Student: The target is the Na+-translocating membrane potential-generating system MpsC domain-containing protein from Bacillales.

Target sequence: MDIEQFELELLNLINSFLKSVGGKGPKQTEVRLMGDTIVYILRGILTKREKTLIVNTEGRKMVLDARRSFMELVKERRNTEFEQFLGCKIVESYESWSLDDDSAVAVLLLDRAIFKKI

Starting binder: MKLSEKEIEKLEKKLEKALSKTSLSDHKKDDYELFIMQRLDNSESQTAEEVKETIALIFDDLMKKLDKKGQKELKKVQKAMNKAVKAAA

Predicted starting complex, target first:
Amino acid sequence: MDIEQFELELLNLINSFLKSVGGKGPKQTEVRLMGDTIVYILRGILTKREKTLIVNTEGRKMVLDARRSFMELVKERRNTEFEQFLGCKIVESYESWSLDDDSAVAVLLLDRAIFKKI
Amino acid sequence: MKLSEKEIEKLEKKLEKALSKTSLSDHKKDDYELFIMQRLDNSESQTAEEVKETIALIFDDLMKKLDKKGQKELKKVQKAMNKAVKAAA
Repeated sequence: MDIEQFELELLNLINSFLKSVGGKGPKQTEVRLMGDTIVYILRGILTKREKTLIVNTEGRKMVLDARRSFMELVKERRNTEFEQFLGCKIVESYESWSLDDDSAVAVLLLDRAIFKKI
Repeated sequence: MKLSEKEIEKLEKKLEKALSKTSLSDHKKDDYELFIMQRLDNSESQTAEEVKETIALIFDDLMKKLDKKGQKELKKVQKAMNKAVKAAA
């Protein structure tokens, strides 16, 4: 499997996972595998319920806190499913959300490089 | 599958009532209400089994934070949600 096909299958896995746990997948997903690091960017992630909450500062804080907490809740399941496809371990992950851009970014650090860096 | 707006409102009221009987902080009550209700809101492209599985994931995590009384109250809500999801399938 070449890197482009691997990234496409990883993209499908990301979308499938997010839809399975949240019911709504992102409208757009971009993913890159760079040796031992995966970066993925999601757009169109906010739900209708979240959009009604972010109209003020209190609701914005609530939604950001909830997003972080929910990722912690599902993190083990995410890592297990992703590691099964990747054939390696996720040793660290970082997530950030932008309400203004309706987007998120994740960085996953792996325990080995899957493909050589170019 | 899709739950009607009326069924979603009914289930949300049951969930709020059950959460109000727990010793969870208001922040935690808000978190779990959002987690669960968002899953029900966004069920259209999913099977009843997929929805039930994810709801079970959230409820299992919630149960770990509750005493026996709170667990009993939330179990009643989970059963009601599973029944509604099955009926909508």

All structures and effects on binding here are computed predictions, not laboratory measurements.

The first candidate changes the binder's Asp41 to Tyr and Leu57 to Glu. How does it fare?

Tutor: It ranks far lower than the start, which remains the baseline. Asp41, in helix 2, forms a salt bridge with target Arg49, and Leu57, in helix 3, rests against target Leu73. The candidate has no reliable placement, but it plausibly suffers from losing a charge pair, putting a charge beside a hydrophobic residue, or both.

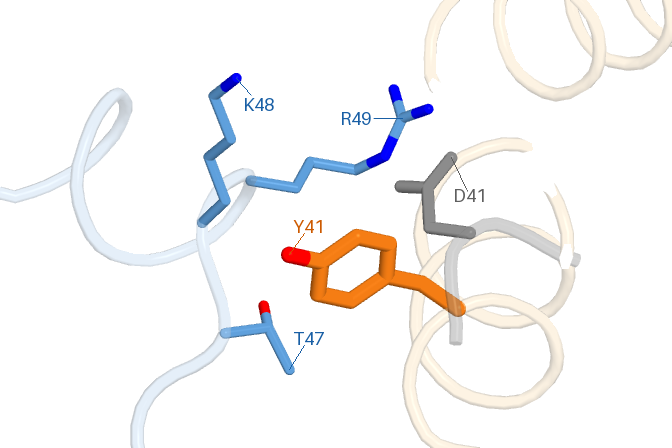
Asp41 to Tyr is overlaid on the baseline pose near target Thr47, Lys48 and Arg49, with the old side chain gray, the new one orange and target residues blue. Throughout, dashed lines are the polar contacts of just the one model drawn; the text counts only contacts that most of the models share.

Student: What about Ser45 to Arg, in the binder's loop after helix 2?

Tutor: That is predicted to be very damaging. Ser45 only grazes target Lys19 and Gly23, and the arginine's contacts cannot be assigned with confidence. A long, positive side chain may be unwelcome so near that lysine.

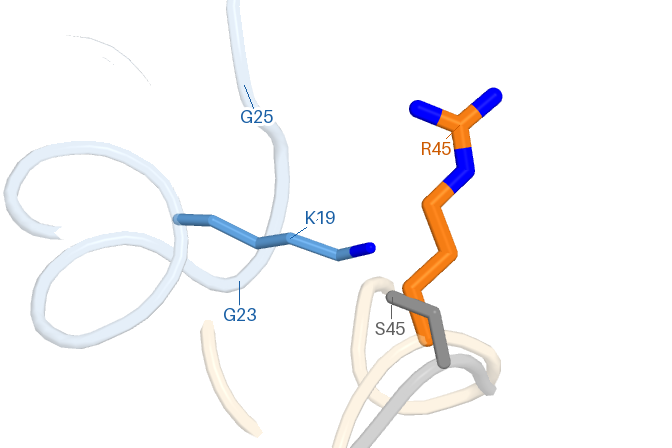
Ser45 to Arg is overlaid on the baseline pose beside target Lys19, Gly23 and Gly25.

Student: And Ile58 to Ser with Asp61 to Glu, both in helix 3?

Tutor: The pair is predicted to be tolerated, ranking about level, so the baseline stays. Ile58 lies against target Phe70, whereas serine just brushes target Val21. The longer Glu61 keeps the contact with target Leu73 and reaches target Arg77 for a salt bridge, which may offset the lost hydrophobic contact.

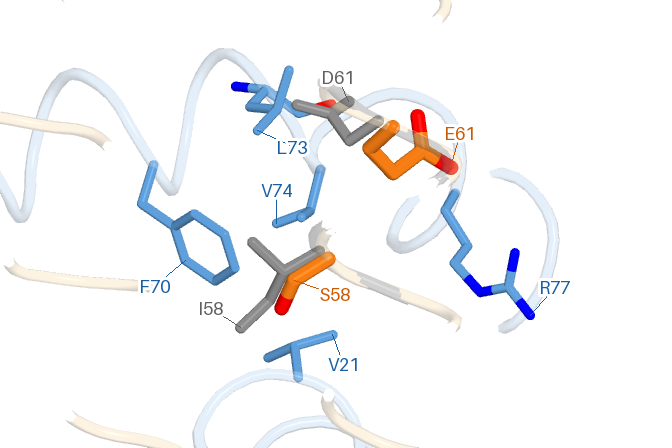
Ile58 to Ser and Asp61 to Glu appear near target Val21, Phe70, Leu73 and Arg77, with the old binder overlaid on the new pose.

Student: Back in the loop, what does Gln46 to Phe do?

Tutor: It underperforms badly in silico. Gln46 sits against target Lys19, and no dependable pose emerges with phenylalanine. Perhaps a rigid, nonpolar ring suits this spot less than a flexible amide.

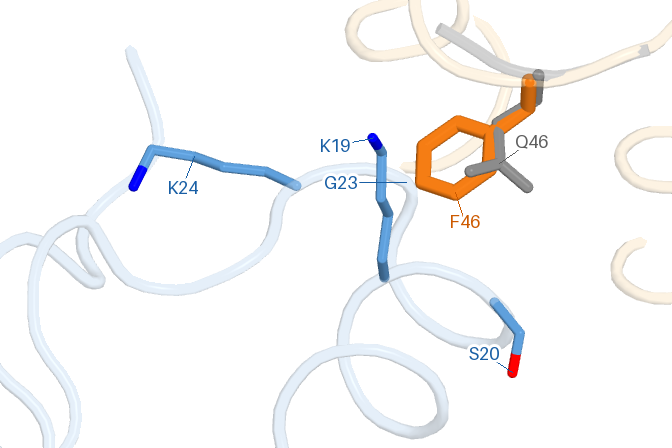
Gln46 to Phe is overlaid on the baseline pose near target Lys19, Ser20, Gly23 and Lys24.

Student: Suppose the swaps are Gln38 to Gly and Asn42 to Met?

Tutor: That candidate ranks far lower. From helix 2, Gln38 hydrogen-bonds to target Thr47 and touches target Arg49 and Glu50, while the loop's Asn42 meets target Gly23 and Lys24. The new arrangement is uncertain. Glycine removes a hydrogen-bonding side chain and tends to loosen helices, though methionine may share the blame.

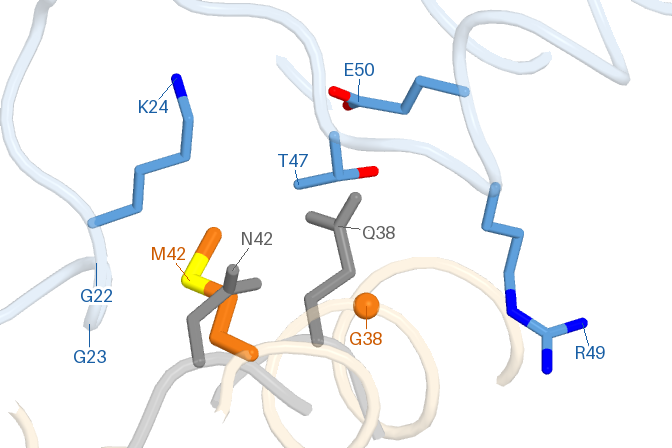
Gln38 to Gly and Asn42 to Met are shown with target Gly23, Lys24, Thr47, Arg49 and Glu50.

Student: How about Asn42 to Gln with Glu53 to Gln?

Tutor: These are predicted to be highly damaging, leaving no trustworthy pose. A longer amide at 42 might fit poorly against target Gly23 and Lys24. Glu53, in helix 3, has no consistent target contact in this baseline, but its charge could still matter.

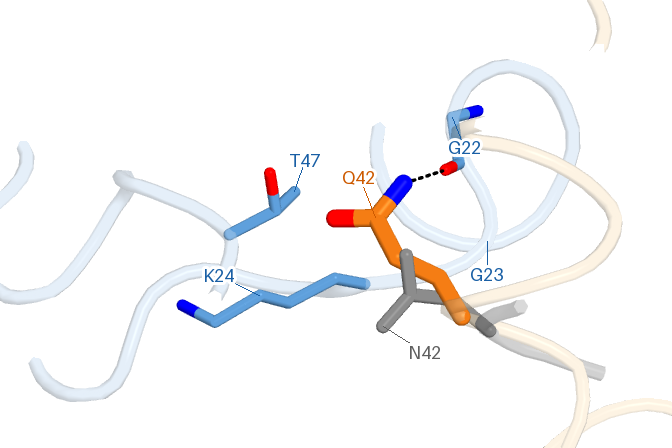
Asn42 to Gln is shown with target Gly22, Gly23, Lys24 and Thr47.

Student: What happens with Phe35 to Leu, in helix 2?

Tutor: It ranks far higher and becomes the baseline. Phe35 contacts target Ala66, Ser69, Phe70 and Leu73, and leucine keeps all but Leu73. Binder His27 and Gln38 gain hydrogen bonds to target Asp65 and Glu50, respectively, while binder Arg39 shifts from target Gly22 and Gly23 to Phe70. A smaller hydrophobic side chain seems to let the helix settle better.

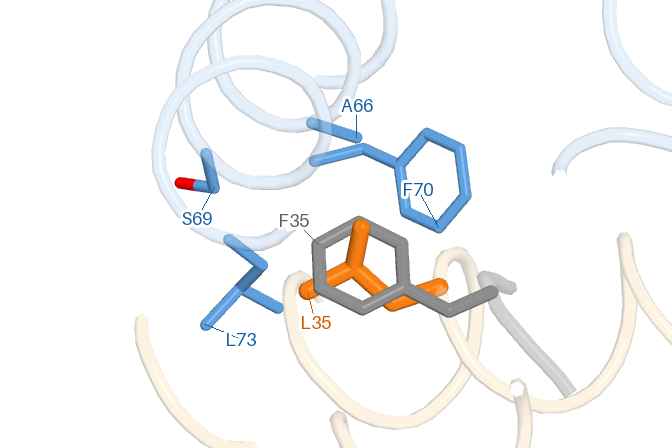
Phe35 to Leu is shown with target Ala66, Ser69, Phe70 and Leu73.

Student: From there, what about Leu35 to Tyr with Asn42 to Ser?

Tutor: The candidate underperforms by a wide margin in silico. Tyrosine keeps leucine's neighbors and adds hydrogen bonds to the backbone of target Ala66 and Phe70, but the bonds just gained by binder His27 and Gln38 disappear. Asn42 touches target Thr47 in this baseline, while serine only skims target Gly23 and Lys24. The ring may displace the helix, although its effect is not isolated.

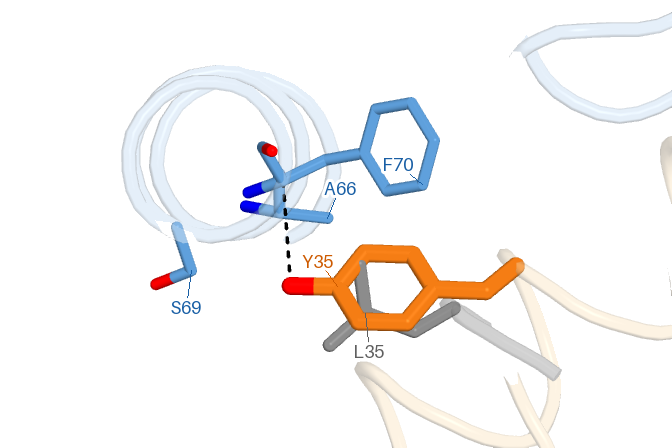
Leu35 to Tyr is shown with target Ala66, Ser69 and Phe70.

Student: And Asp41 to Gln with Thr54 to Asn?

Tutor: They rank much lower, with no reliable placement. Neutral glutamine cannot reproduce Asp41's salt bridge to target Arg49. Thr54, in helix 3, leans on target Phe70, and asparagine lacks the methyl group that may suit that ring. Either loss could be responsible.

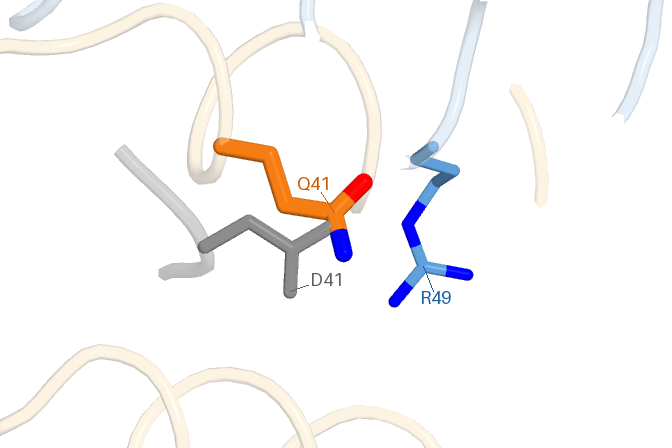
Asp41 to Gln is overlaid on the baseline pose beside target Arg49.

Student: What do Asp41 to Leu and Glu50 to Ala do in the binder?

Tutor: Severe damage is predicted, and the new contacts are uncertain. Binder Glu50 hardly reaches target Ser20, so losing the salt bridge to target Arg49 looks the likelier cause.

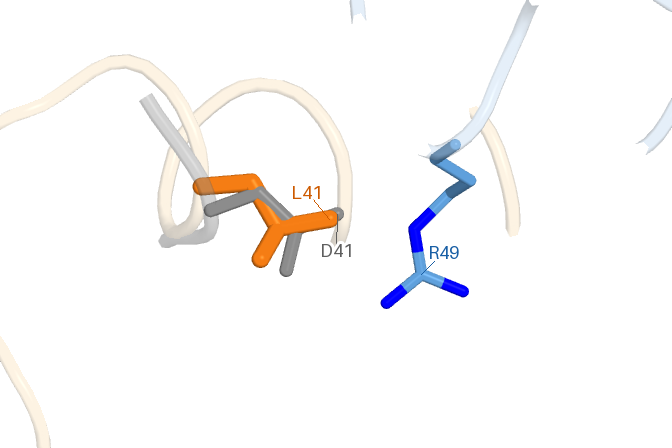
Asp41 to Leu is overlaid on the baseline pose next to target Arg49.

Student: How does Glu12 to Gln, in helix 1, fare with Asp61 to Trp?

Tutor: The combination ranks far lower. Glu12's salt bridge with target Arg49 becomes a hydrogen bond. Tryptophan touches target Leu73 as aspartate does, but binder Leu35 loses target Ala66 and Ser69. Lost charge attraction and added bulk are both plausible causes.

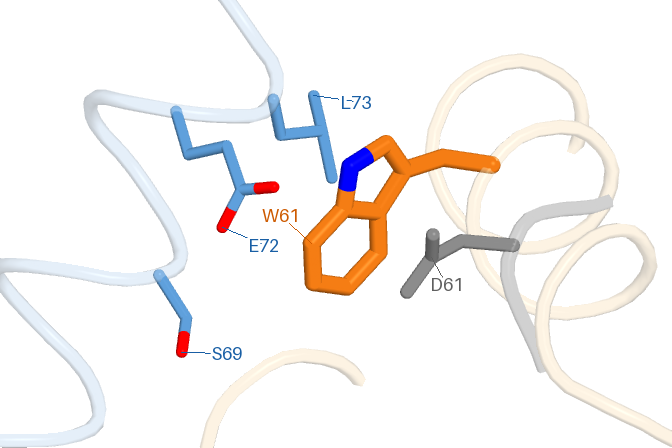
Asp61 to Trp is shown with target Ser69, Glu72 and Leu73.

Student: What about Ser45 to Asp with Lys86 to Asp?

Tutor: This candidate greatly outperforms the baseline in silico, and both swaps carry forward. Position 45 trades a faint contact with target Gly23 for one with target Lys19, while position 86, in helix 4, has no steady contact either way. Binder Arg39 leaves target Phe70 and hydrogen-bonds to the backbone of target Ser20 and Val21. A negative charge near Lys19 may help position the loop, which would fit the result with arginine at 45, but neither swap can be credited alone.

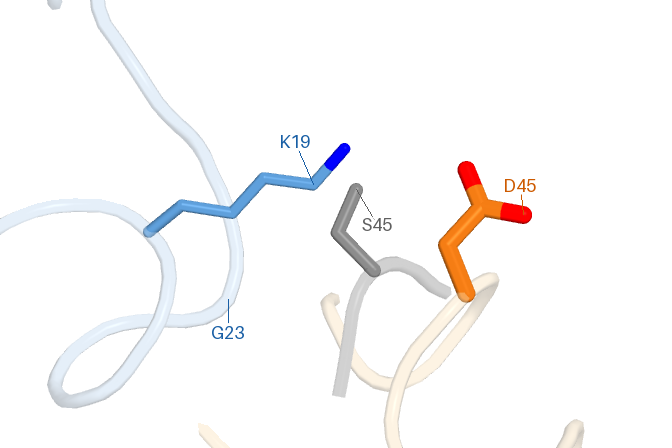
Ser45 to Asp is shown with target Lys19 and Gly23.

Student: And Glu50 to Gln with Leu57 to Val, in the binder's helix 3?

Tutor: That ranks lower. Leu57 reaches target Leu73 and Val74, whereas the shorter valine meets target Val21, and binder Glu53 loses its contact with target Arg77. Position 50 stays peripheral, moving from target Ser20 to Lys19. Helix 3 may be tipping away from the target helix that carries Leu73.

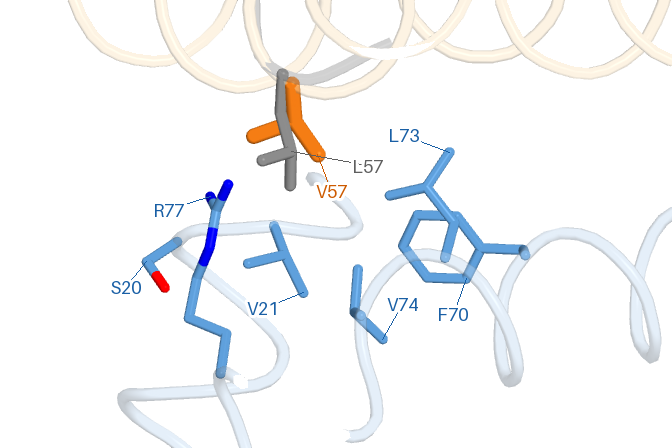
Leu57 to Val appears near target Val21, Leu73, Val74 and Arg77, with the old binder overlaid on the new pose.

Student: In helix 2, what comes of His27 to Tyr and Leu34 to Phe?

Tutor: Together they underperform in silico. Tyrosine preserves the hydrogen bond to target Asp65. Phenylalanine keeps leucine's contacts with target Arg49, Leu53 and Ala66 and adds target Glu50, but gives up Met62 and Val63. Binder Met37 also loses target Arg49. The flat ring may fit this patch less well than branched leucine.

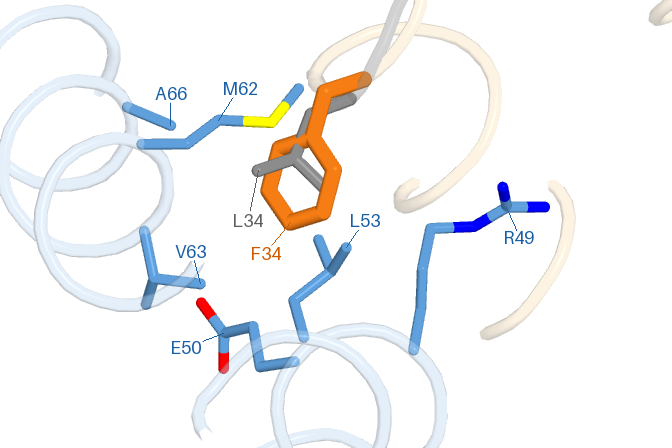
Leu34 to Phe is shown with target Arg49, Glu50, Leu53, Met62, Val63 and Ala66.

Student: What does Leu35 to Phe do on this baseline?

Tutor: It is predicted to be strongly damaging. Phenylalanine adds target Ser69 and Leu73 to leucine's Ala66 and Phe70, yet binder His27 and Asp31 lose their hydrogen bonds to target Asp65 and Ser69, respectively. Extra local contact apparently comes at the expense of the rest of the helix.

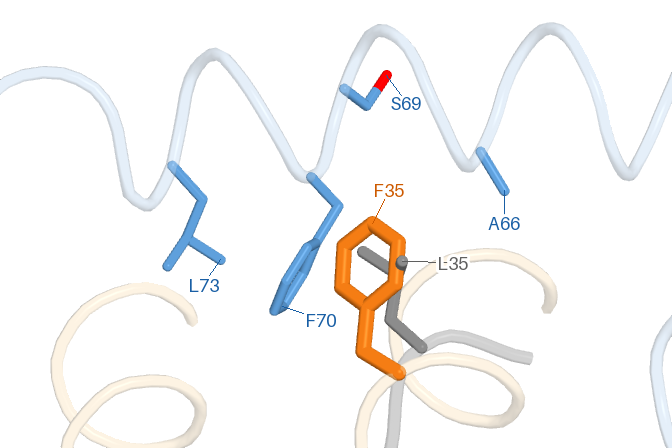
Leu35 to Phe is shown with target Ala66, Ser69, Phe70 and Leu73.

Student: How about Asp30 to Gly with Asp31 to Val, also in helix 2?

Tutor: The pair is predicted to be advantageous and joins the baseline. Glycine nearly gives up Asp30's contact with target Met62. Valine replaces Asp31's hydrogen bonds to target Ser69 and the Ala66 backbone with nonpolar contacts to Met62 and Ala66, and binder His27 gains target Lys61 and Met62. Hydrophobic cover may suit this patch better than charge, though the two swaps are not separated.

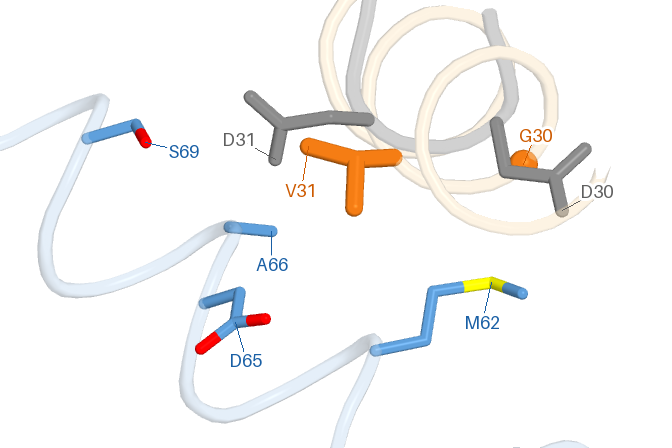
Asp30 to Gly and Asp31 to Val are shown with target Met62, Asp65, Ala66 and Ser69.

Student: Which design ranks highest overall?

Tutor: The one combining Asp30 to Gly, Asp31 to Val, Phe35 to Leu, Ser45 to Asp and Lys86 to Asp. It ranks far above the start, with a confidently predicted interface.

Its sequence: MKLSEKEIEKLEKKLEKALSKTSLSDHKKGVYELLIMQRLDNSEDQTAEEVKETIALIFDDLMKKLDKKGQKELKKVQKAMNKAVDAAA

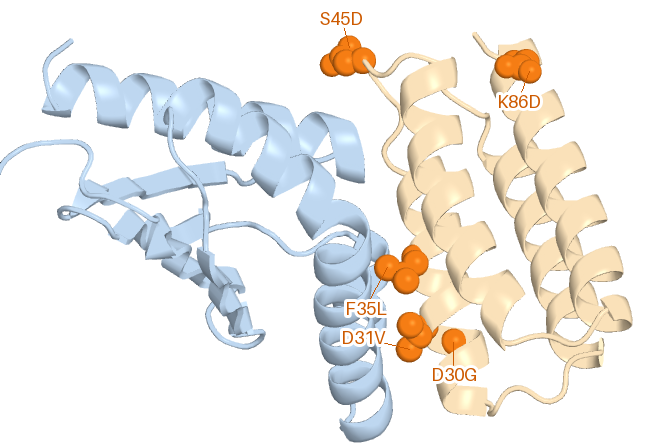
The whole final complex has the target in pale blue and the binder in pale orange, with side chains that differ from the start as orange spheres.

Student: So what does this target want from a binder?

Tutor: The predictions favor aliphatic side chains of moderate size along helix 2, with Val31, Leu34 and Leu35 covering target Leu53, Met62, Val63, Ala66 and Phe70. Leucine at 35 has the clearest support, since it outranks phenylalanine in single swaps in both directions.

Around that core, they favor acidic Glu12 and Asp41 paired with target Arg49, and hydrogen bonds from His27 to target Asp65, Gln38 to target Thr47, and Arg39 to the backbone of target Ser20 and Val21. From helix 3, Glu53 pairs with target Arg77, while Thr54 and Asp61 meet target Phe70 and Leu73. The favored loop is polar, with Asn42, Asp45 and Gln46.

In the binder, the predictions argue most directly against phenylalanine at 35 or 46 and arginine at 45. Paired swaps also caution against neutralizing 12 or 41, replacing Gln38 or Asn42, placing a ring at 34, or making Leu57 shorter or charged.